# Nanobody mutations against a VapC family toxin

The target is a type II toxin-antitoxin system VapC family toxin from Sphingomonadales.

Target sequence: MIIIDTSTWVDHFRGIDTLLDSPPVQSVRRLLHPFVYGELLLSGLPKNSAVREILQDLQMAPIAEPSEVAAFIEWAGLAGTGVGYVDAHLLVSARMLENGRLLTQDRNLMAQAQRLDMAYQP

Starting nanobody, numbered sequentially along the chain: QVQLVESGGGLVQAGGSLRLSCTASGRSFLLLDMAWFRQAPGKEREFLATVTANTGTTYYMDSVKGRFTISRDKGKNTVYLQMDSLKPEDTAVYYCTAGWSVDDPPEYWGQGTQVTVSS

Backbone model:
């Protein structure tokens, strides 16, 4: 199972790349994180009906409690790494899943996901 | 906060089998690596096996590999240790543990359950 970060969805919507259409990404179960969905709504979703249908059909990822995310931030040493609070939520939510991984193209988040053995690298 | 409760210890004949269970309280069970340790009389605590939080990957010390099997049921907040082909030297107190990584000292320990293997 994979969680896809906000910037990767935005790049897809804007046609910057075809990563989300690729066989490695299409062959795995993709979960929509509720905070990613909120950020996508705030960024303005395009009128592309295929993208909206993809989002509507996705299962939602679990949300960790703020105290669990805080403990993870401290244990994983995420302070000063350039990882944001929503990104930390994505990492913890992926860790809650069986074989959960994070798909991201953000360099800071990718570095931390790789270090924590949580990166999805198609 | 996590509380760990072991069960299933007891007396068993050499060559026999035993299944230990460890039930975790609290939500942190989903986020933590789980492991089993043991301490024989007069010896230091010995790591035996672990199962990772997100991937479910298992690791075993050579002394128990092939005889012991760790497994995890996230739905029941439970980790198991199936012990087969038991030997007198397996006699120890067995502890369930939880932590962010097997490479770190465990953050949480159960009270332990006694396993005694007789000749």
């Amino acid at each position: 199972m994979i969680i896809i970060d906000t910037s990767t969805w935005v790049d897809h919507f804007r046609g910057i790349d075809t990563l989300l259409d690729s066989p490695p990404v299409q062959s795995v179960r993709r979960l929509l994180h509720p905070f990613v969905y909120g950020e996508l709504l705030l960024s303005g979703l395009p009128k592309n009906s295929a993208v909206r249908e993809i989002l509507q059909d996705l299962q939602m990822a679990p949300i960790a409690e703020p105290s669990e995310v805080a403990a993870f931030i401290e244990w994983a040493g995420l302070a000063g790494t350039g990882v944001g609070y929503v990104d930390a939520h994505l990492l913890v939510s992926a860790r809650m899943l069986e074989n959960g991984r994070l798909l991201t193209q953000d360099r800071n988040l990718m570095a931390q996901a790789q270090r924590l053995d949580m990166a999805y690298q198609p | 906060q996590v509380q760990l409760v072991e069960s299933g210890g007891g007396l068993v004949q050499a060559g026999g089998s035993l299944r230990l269970s460890c039930t975790a309280s609290g939500r942190s069970f989903l986020l933590l690596d789980m492991a089993w340790f043991r301490q024989a009389p007069g010896k230091e605590r010995e790591f035996l096996a672990t199962v990772t939080a997100n991937t479910g990957t298992t690791y075993y010390m050579d002394s128990v590999k092939g005889r012991f099997t760790i497994s995890r049921d996230k739905g029941k907040n439970t980790v198991y240790l199936q012990m087969d082909s038991l030997k007198p030297e397996d006699t120890a107190v067995y502890y369930c543990t939880a932590g962010w990584s097997v490479d770190d000292p465990p953050e949480y320990w159960g009270q332990g359950t006694q396993v005694t293997v007789s000749s």

All structures and outcomes here are computed predictions, and none has been checked by experiment.

## Positions in CDR1, CDR2 and CDR3

Round 1. The template, meaning the best binder so far, is the starting nanobody. It has no reliable placement on the target, so its CDR3 residue S101 has no known partners. Is S101G a predicted upgrade?

Result: No, more of a sidegrade. The variant also lacks a reliable placement, leaving no contacts to interpret, and the template stays.

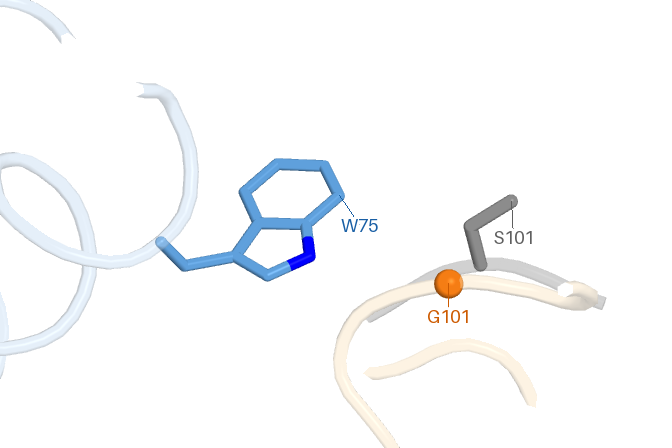
S101G near target W75, with the old side chain gray, the new one orange and target residues blue. Here and below, any dashes link polar atoms that lie close in one sampled model; the discussion ignores those that don't recur across predictions.

Round 2. Binder L31 in CDR1 and T55 in CDR2 likewise have no known partners. Quick sanity check on L31M/T55M: predicted gain, loss, or wash?

Result: A large gain, and this becomes the template. The binder now has a defined position. Its M31 nestles against target E68, V92 and M96 and makes a backbone hydrogen bond to target R95, while its M55 lies against target N99 and R101. Long, flexible methionines may mold to these surfaces, though neither mutation can be credited separately.

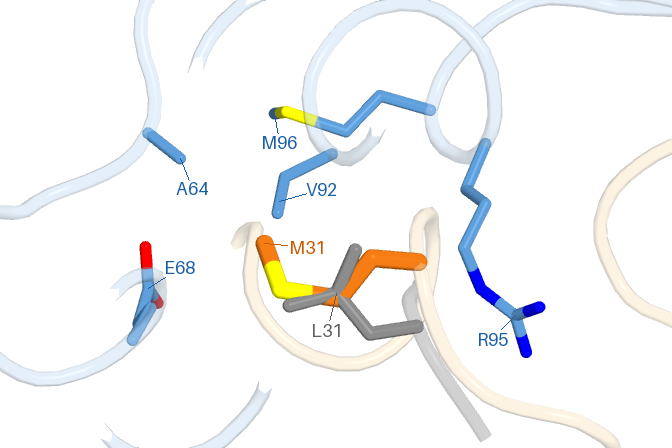
L31M with target A64, E68, V92, R95 and M96.

Round 3. Binder L30 rests on target M96. Binder W100 covers the target's helical residues A71, F72, W75 and R95, with a backbone hydrogen bond to R95. If we introduce L30Y/W100F, should we expect the binder to improve?

Result: No, expect a steep decline, with no dependable binding position. Phenylalanine may be too small to span the patch that tryptophan covers, or tyrosine too bulky beside target M96.

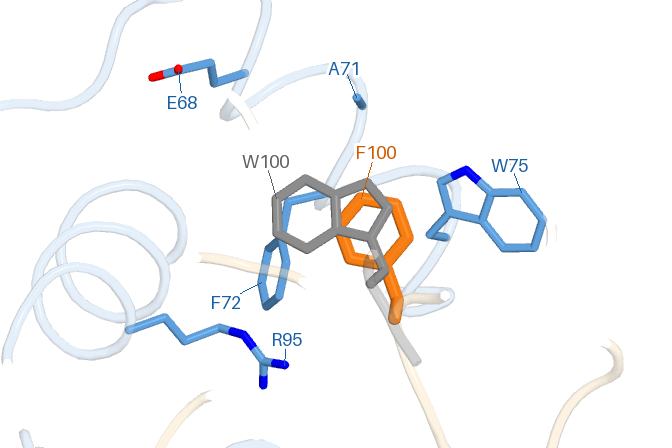
W100F with target E68, A71, F72, W75 and R95.

## The CDR2 loop and its surroundings

Round 4. Binder N54 leans on target R95, makes backbone-to-backbone hydrogen bonds with target N99 and G100, and hydrogen-bonds to the backbone of target D117. Would N54G hurt the binder's predicted grip?

Result: No, it would improve it, and N54G joins the template. G54 gives up the D117 bond but keeps the backbone pairing and extends it to target R95. Binder M55 now also reaches target D117. Glycine's small size and flexibility probably let the two backbones fit together more closely.

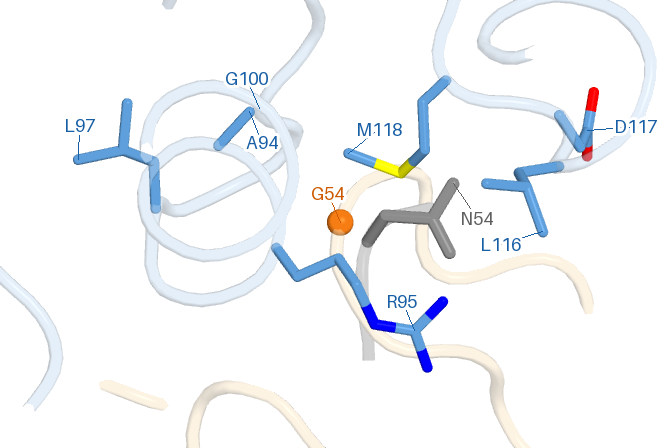
N54G with target A94, R95, L97, G100, D117 and M118.

Round 5. Binder A53 sits against target R95, and binder S101 against target W75. Is A53S/S101K predicted to be affinity-enhancing, affinity-reducing, or neutral?

Result: Strongly affinity-reducing in the prediction, and the binder can no longer be placed with confidence. A hydroxyl may suit the snug R95 contact poorly, or a long, charged lysine may crowd target W75. Either could be responsible.

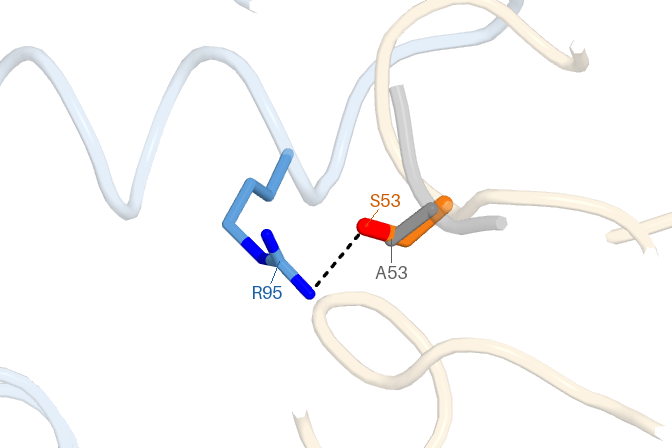
A53S with target R95.

Round 6. Binder G54 pairs with the backbone of target R95, N99 and G100. Is G54E a predicted upgrade?

Result: No, a major downgrade that leaves the complex undefined. Asparagine was tolerated here, so a side chain is possible. Glutamate, however, is longer and negatively charged, which probably suits it poorly to backbone carbonyls and the nearby target D117.

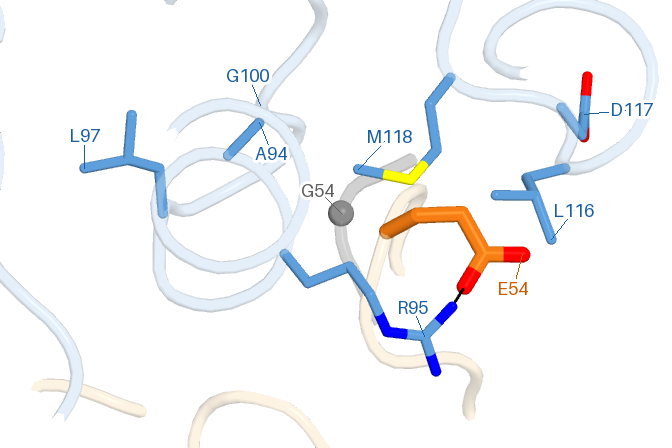
G54E with target A94, R95, L97, G100, D117 and M118.

Round 7. The methyl group of binder A53 offers a small nonpolar surface where this residue meets target R95. Quick check on A53G: predicted gain, loss, or wash?

Result: A heavy loss, with no trustworthy placement. The methyl may fill a small gap against R95, and a second consecutive glycine may leave CDR2 too floppy. What helps at position 54 does not transfer to its neighbor.

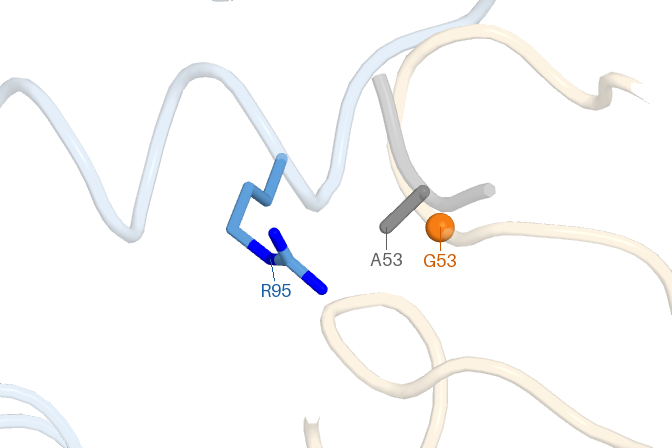
A53G with target R95.

## Around target E68 and R95

Round 8. Binder M31 contacts target E68, V92, R95 and M96, while T57 in CDR2 only grazes target D117. If we introduce M31L/T57A, should we expect improvement?

Result: No, expect a sharp decline, as the binder loses its defined position. Leucine was also present in the unplaced starting design, which suggests that its branched shape fits less well than methionine. T57A could still contribute.

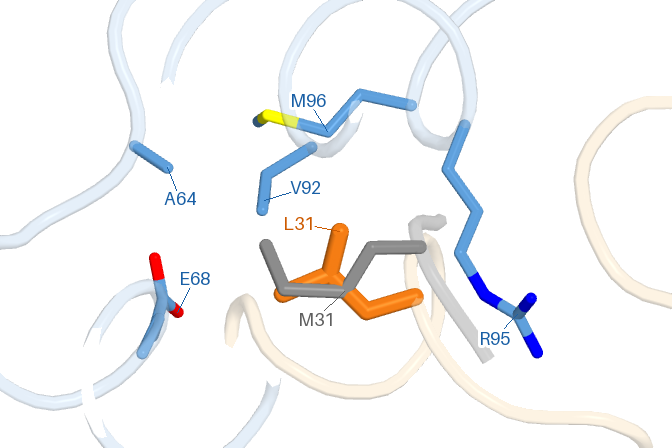
M31L with target A64, E68, V92, R95 and M96.

Round 9. In CDR1, binder S28 hydrogen-bonds to target E68, and binder D33 forms a salt bridge with target R95. Would S28R/D33Y hurt the predicted grip?

Result: Yes, predicted binding weakens greatly, and no reliable complex emerges. Tyrosine cannot supply the negative charge that pairs with R95. Arginine might complement E68 in charge yet be too long for the site, so the cause remains open.

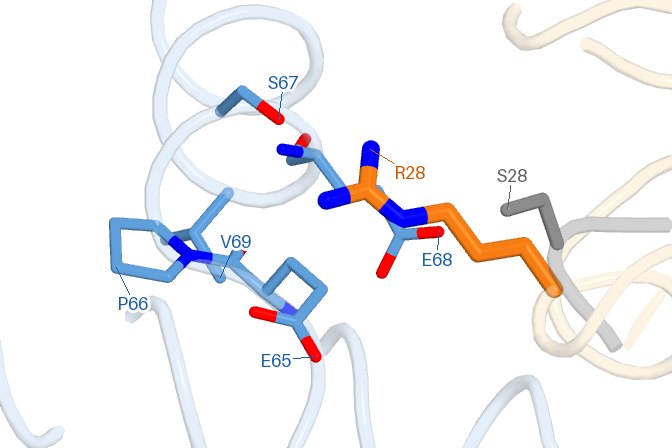
S28R, laid onto the template's pose, with target E65, P66, S67, E68 and V69.

Round 10. Binder G54 bonds to the target backbone, and binder W100 spans target A71, F72, W75 and R95. Is G54S/W100L predicted to be affinity-enhancing, affinity-reducing, or neutral?

Result: Markedly affinity-reducing in the model, with the binding position unresolved. Leucine lacks the broad ring that covers the target's aromatic patch, and serine may restrict the CDR2 backbone. As in round 3, the tryptophan's share cannot be separated out.

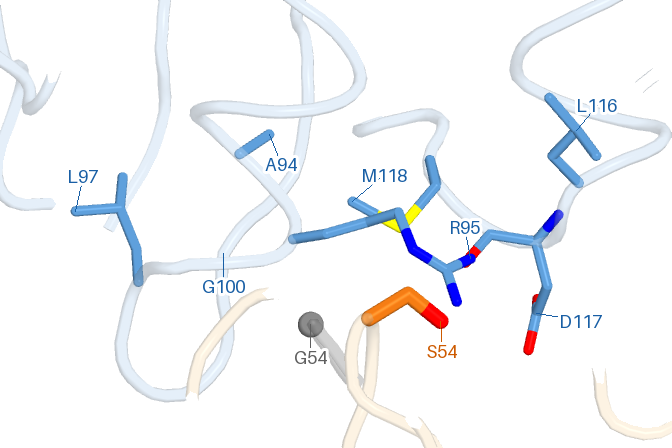
G54S, laid onto the template's pose, with target A94, R95, L97, G100, D117 and M118.

Round 11. Binder A53 touches target R95, and D104 in CDR3 hydrogen-bonds to target W75. Is A53G/D104E a predicted upgrade?

Result: No, a severe downgrade, again without a credible placement. A53G does this alone in round 7, so little can be learned about the longer acid at 104, except that it offers no rescue.

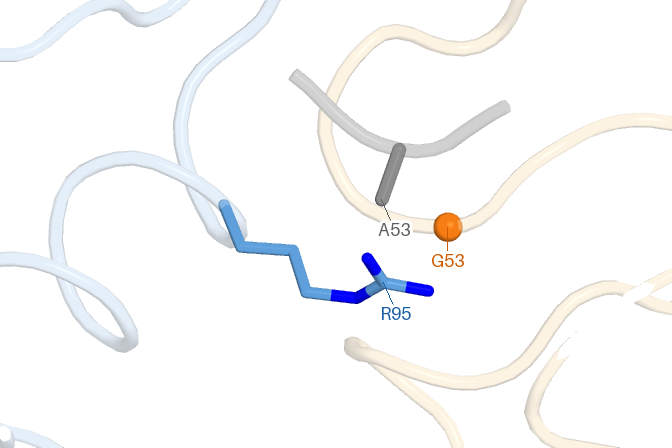
A53G with target R95.

Round 12. R27 in the binder's CDR1 forms a salt bridge with target E65, hydrogen-bonds to the backbone of target I63 and lies on target M96. Binder G54 pairs with the target backbone. Quick check on R27P/G54R: predicted gain, loss, or wash?

Result: A large loss, and the model cannot settle on a complex. Proline has neither arginine's reach nor its charge, while arginine at 54 may crowd the backbone pairing. Either change might suffice.

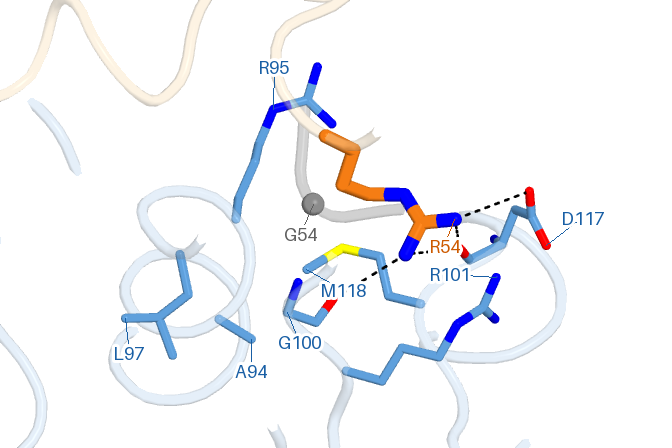
G54R with target A94, R95, L97, G100, R101, D117 and M118.

## CDR1 and CDR3 side chains

Round 13. Binder R27 engages target I63, E65 and M96, and binder S101 rests against target W75. If we introduce R27N/S101G, should we expect improvement?

Result: No, expect a decline, though the binder keeps a defined position. N27 loses the salt bridge and hydrogen bond and merely brushes target M96, while G101 hardly reaches target W75. Both shorter residues probably cost contact. Round 1 cannot clear S101G, because that template had no established interface to damage.

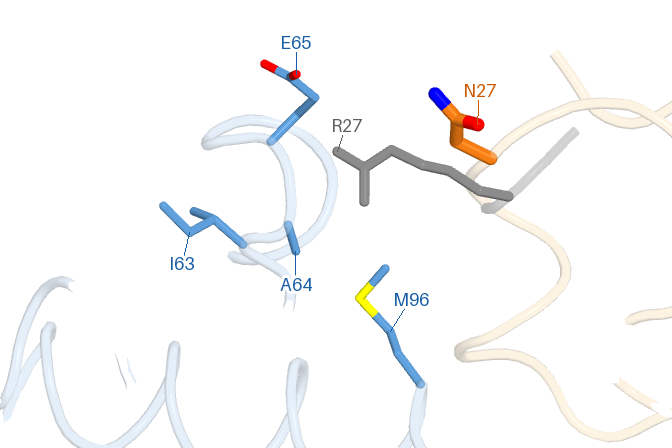
R27N with target I63, A64, E65 and M96.

Round 14. Binder L32 makes only glancing contact with target R95, the salt-bridge partner of binder D33. Would L32Y/D33E hurt the predicted grip?

Result: Yes, predicted binding weakens. Y32 gains packing and a hydrogen bond with target E68, but E33 scarcely touches R95. Binder S28 also loses its bond to target E68, G54 its bond to target G100, and M55 its contact with target D117. The larger residues seem to shift the binder, and keeping the negative charge does not preserve the salt bridge.

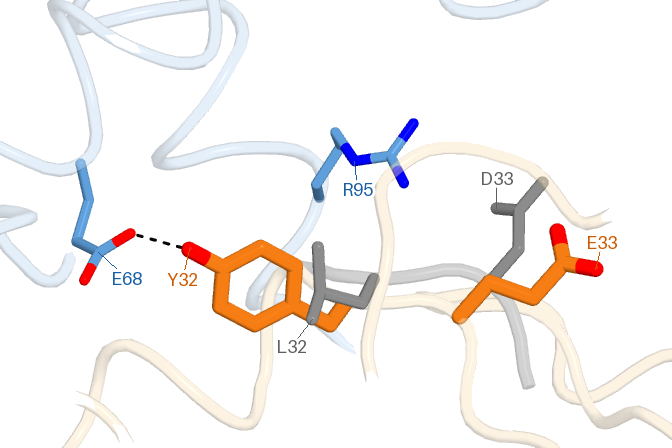
L32Y/D33E with target E68 and R95.

Round 15. Binder L30 makes a hydrophobic contact with target M96. Is L30F predicted to be affinity-enhancing, affinity-reducing, or neutral?

Result: Strongly affinity-reducing, by prediction. F30 still meets M96, but binder framework residue K74 loses its hydrogen bond to the backbone of target R95. These contacts only partly explain so large a drop. An aromatic ring may displace its neighbors, which would also fit L30Y in round 3.

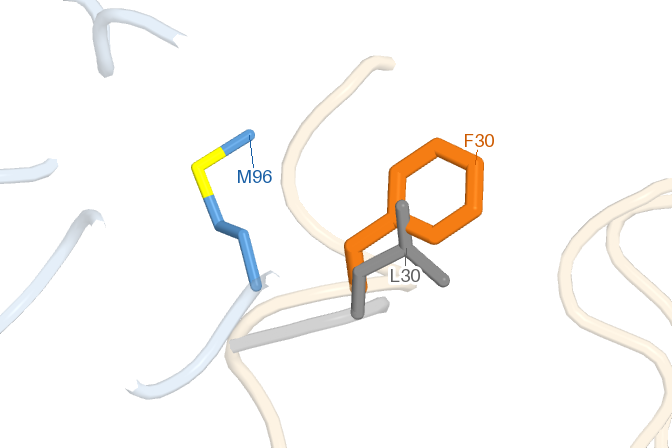
L30F with target M96.

Round 16. Binder D104 hydrogen-bonds to target W75. Is D104S a predicted upgrade?

Result: No, a substantial downgrade that leaves the placement uncertain. Serine is shorter and uncharged, so it probably cannot replace the carboxylate as an acceptor for the tryptophan's ring NH. Aspartate may also help hold CDR3 in shape.

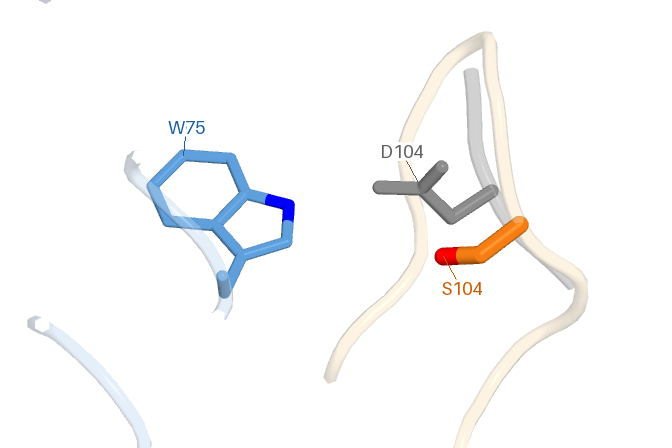
D104S, laid onto the template's pose, with target W75.

Round 17. Binder S28 hydrogen-bonds to target E68, while E107 in CDR3 has no consistent target contact. Quick check on S28H/E107L: predicted gain, loss, or wash?

Result: A large gain, and both mutations enter the template. H28 keeps the hydrogen bond and adds packing against E68, although binder W100 stops packing against target R95. L107 makes no lasting contact either. The histidine ring is a plausible source of the gain, but an indirect effect of L107 cannot be excluded.

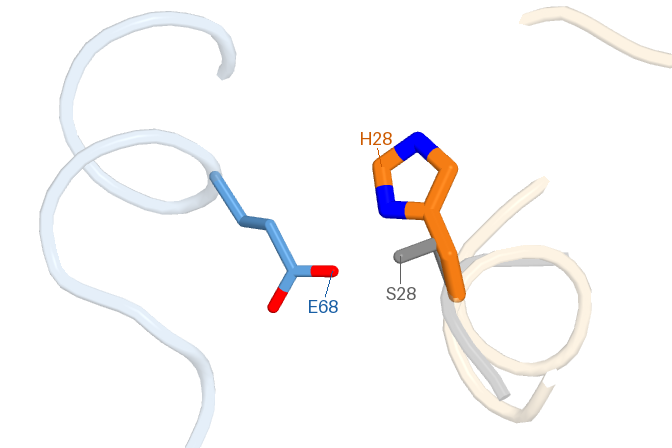
S28H with target E68.

## What the target wants from a binder

The best design carries S28H/L31M/N54G/T55M/E107L. It is predicted to be far better than the start, with a confidently modelled interface.

Final sequence: QVQLVESGGGLVQAGGSLRLSCTASGRHFLMLDMAWFRQAPGKEREFLATVTAGMGTTYYMDSVKGRFTISRDKGKNTVYLQMDSLKPEDTAVYYCTAGWSVDDPPLYWGQGTQVTVSS

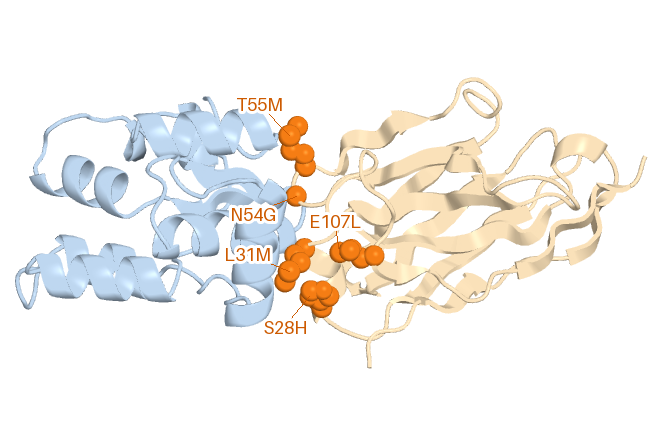
The final complex, with the target pale blue, the binder pale orange and side chains that differ from the start shown as orange spheres.

The predictions favor a binder that surrounds target R95, offering a short acid at 33, alanine at 53, and hydrogen bonds from the backbones of 31, 54 and 100. Framework K74 adds bonds to the backbone of target R95 and L97.

In CDR1, they favor a long, positive R27 for target E65, a hydrogen-bonding H28 for target E68, and nonaromatic hydrophobic residues, L30 and M31, around target M96. In CDR2, glycine at 54 suits backbone pairing, with M55 lying against target R101 and D117. In CDR3, broad W100 covers target A71, F72 and W75, while small S101 and the acceptor D104 also engage that target tryptophan.

The clearest things to avoid, each tried alone, are glycine at 53, glutamate at 54, phenylalanine at 30 and serine at 104. With less certainty, since the evidence comes from paired mutations, the predictions also disfavor shortening R27, replacing M31 or D33, and shrinking W100.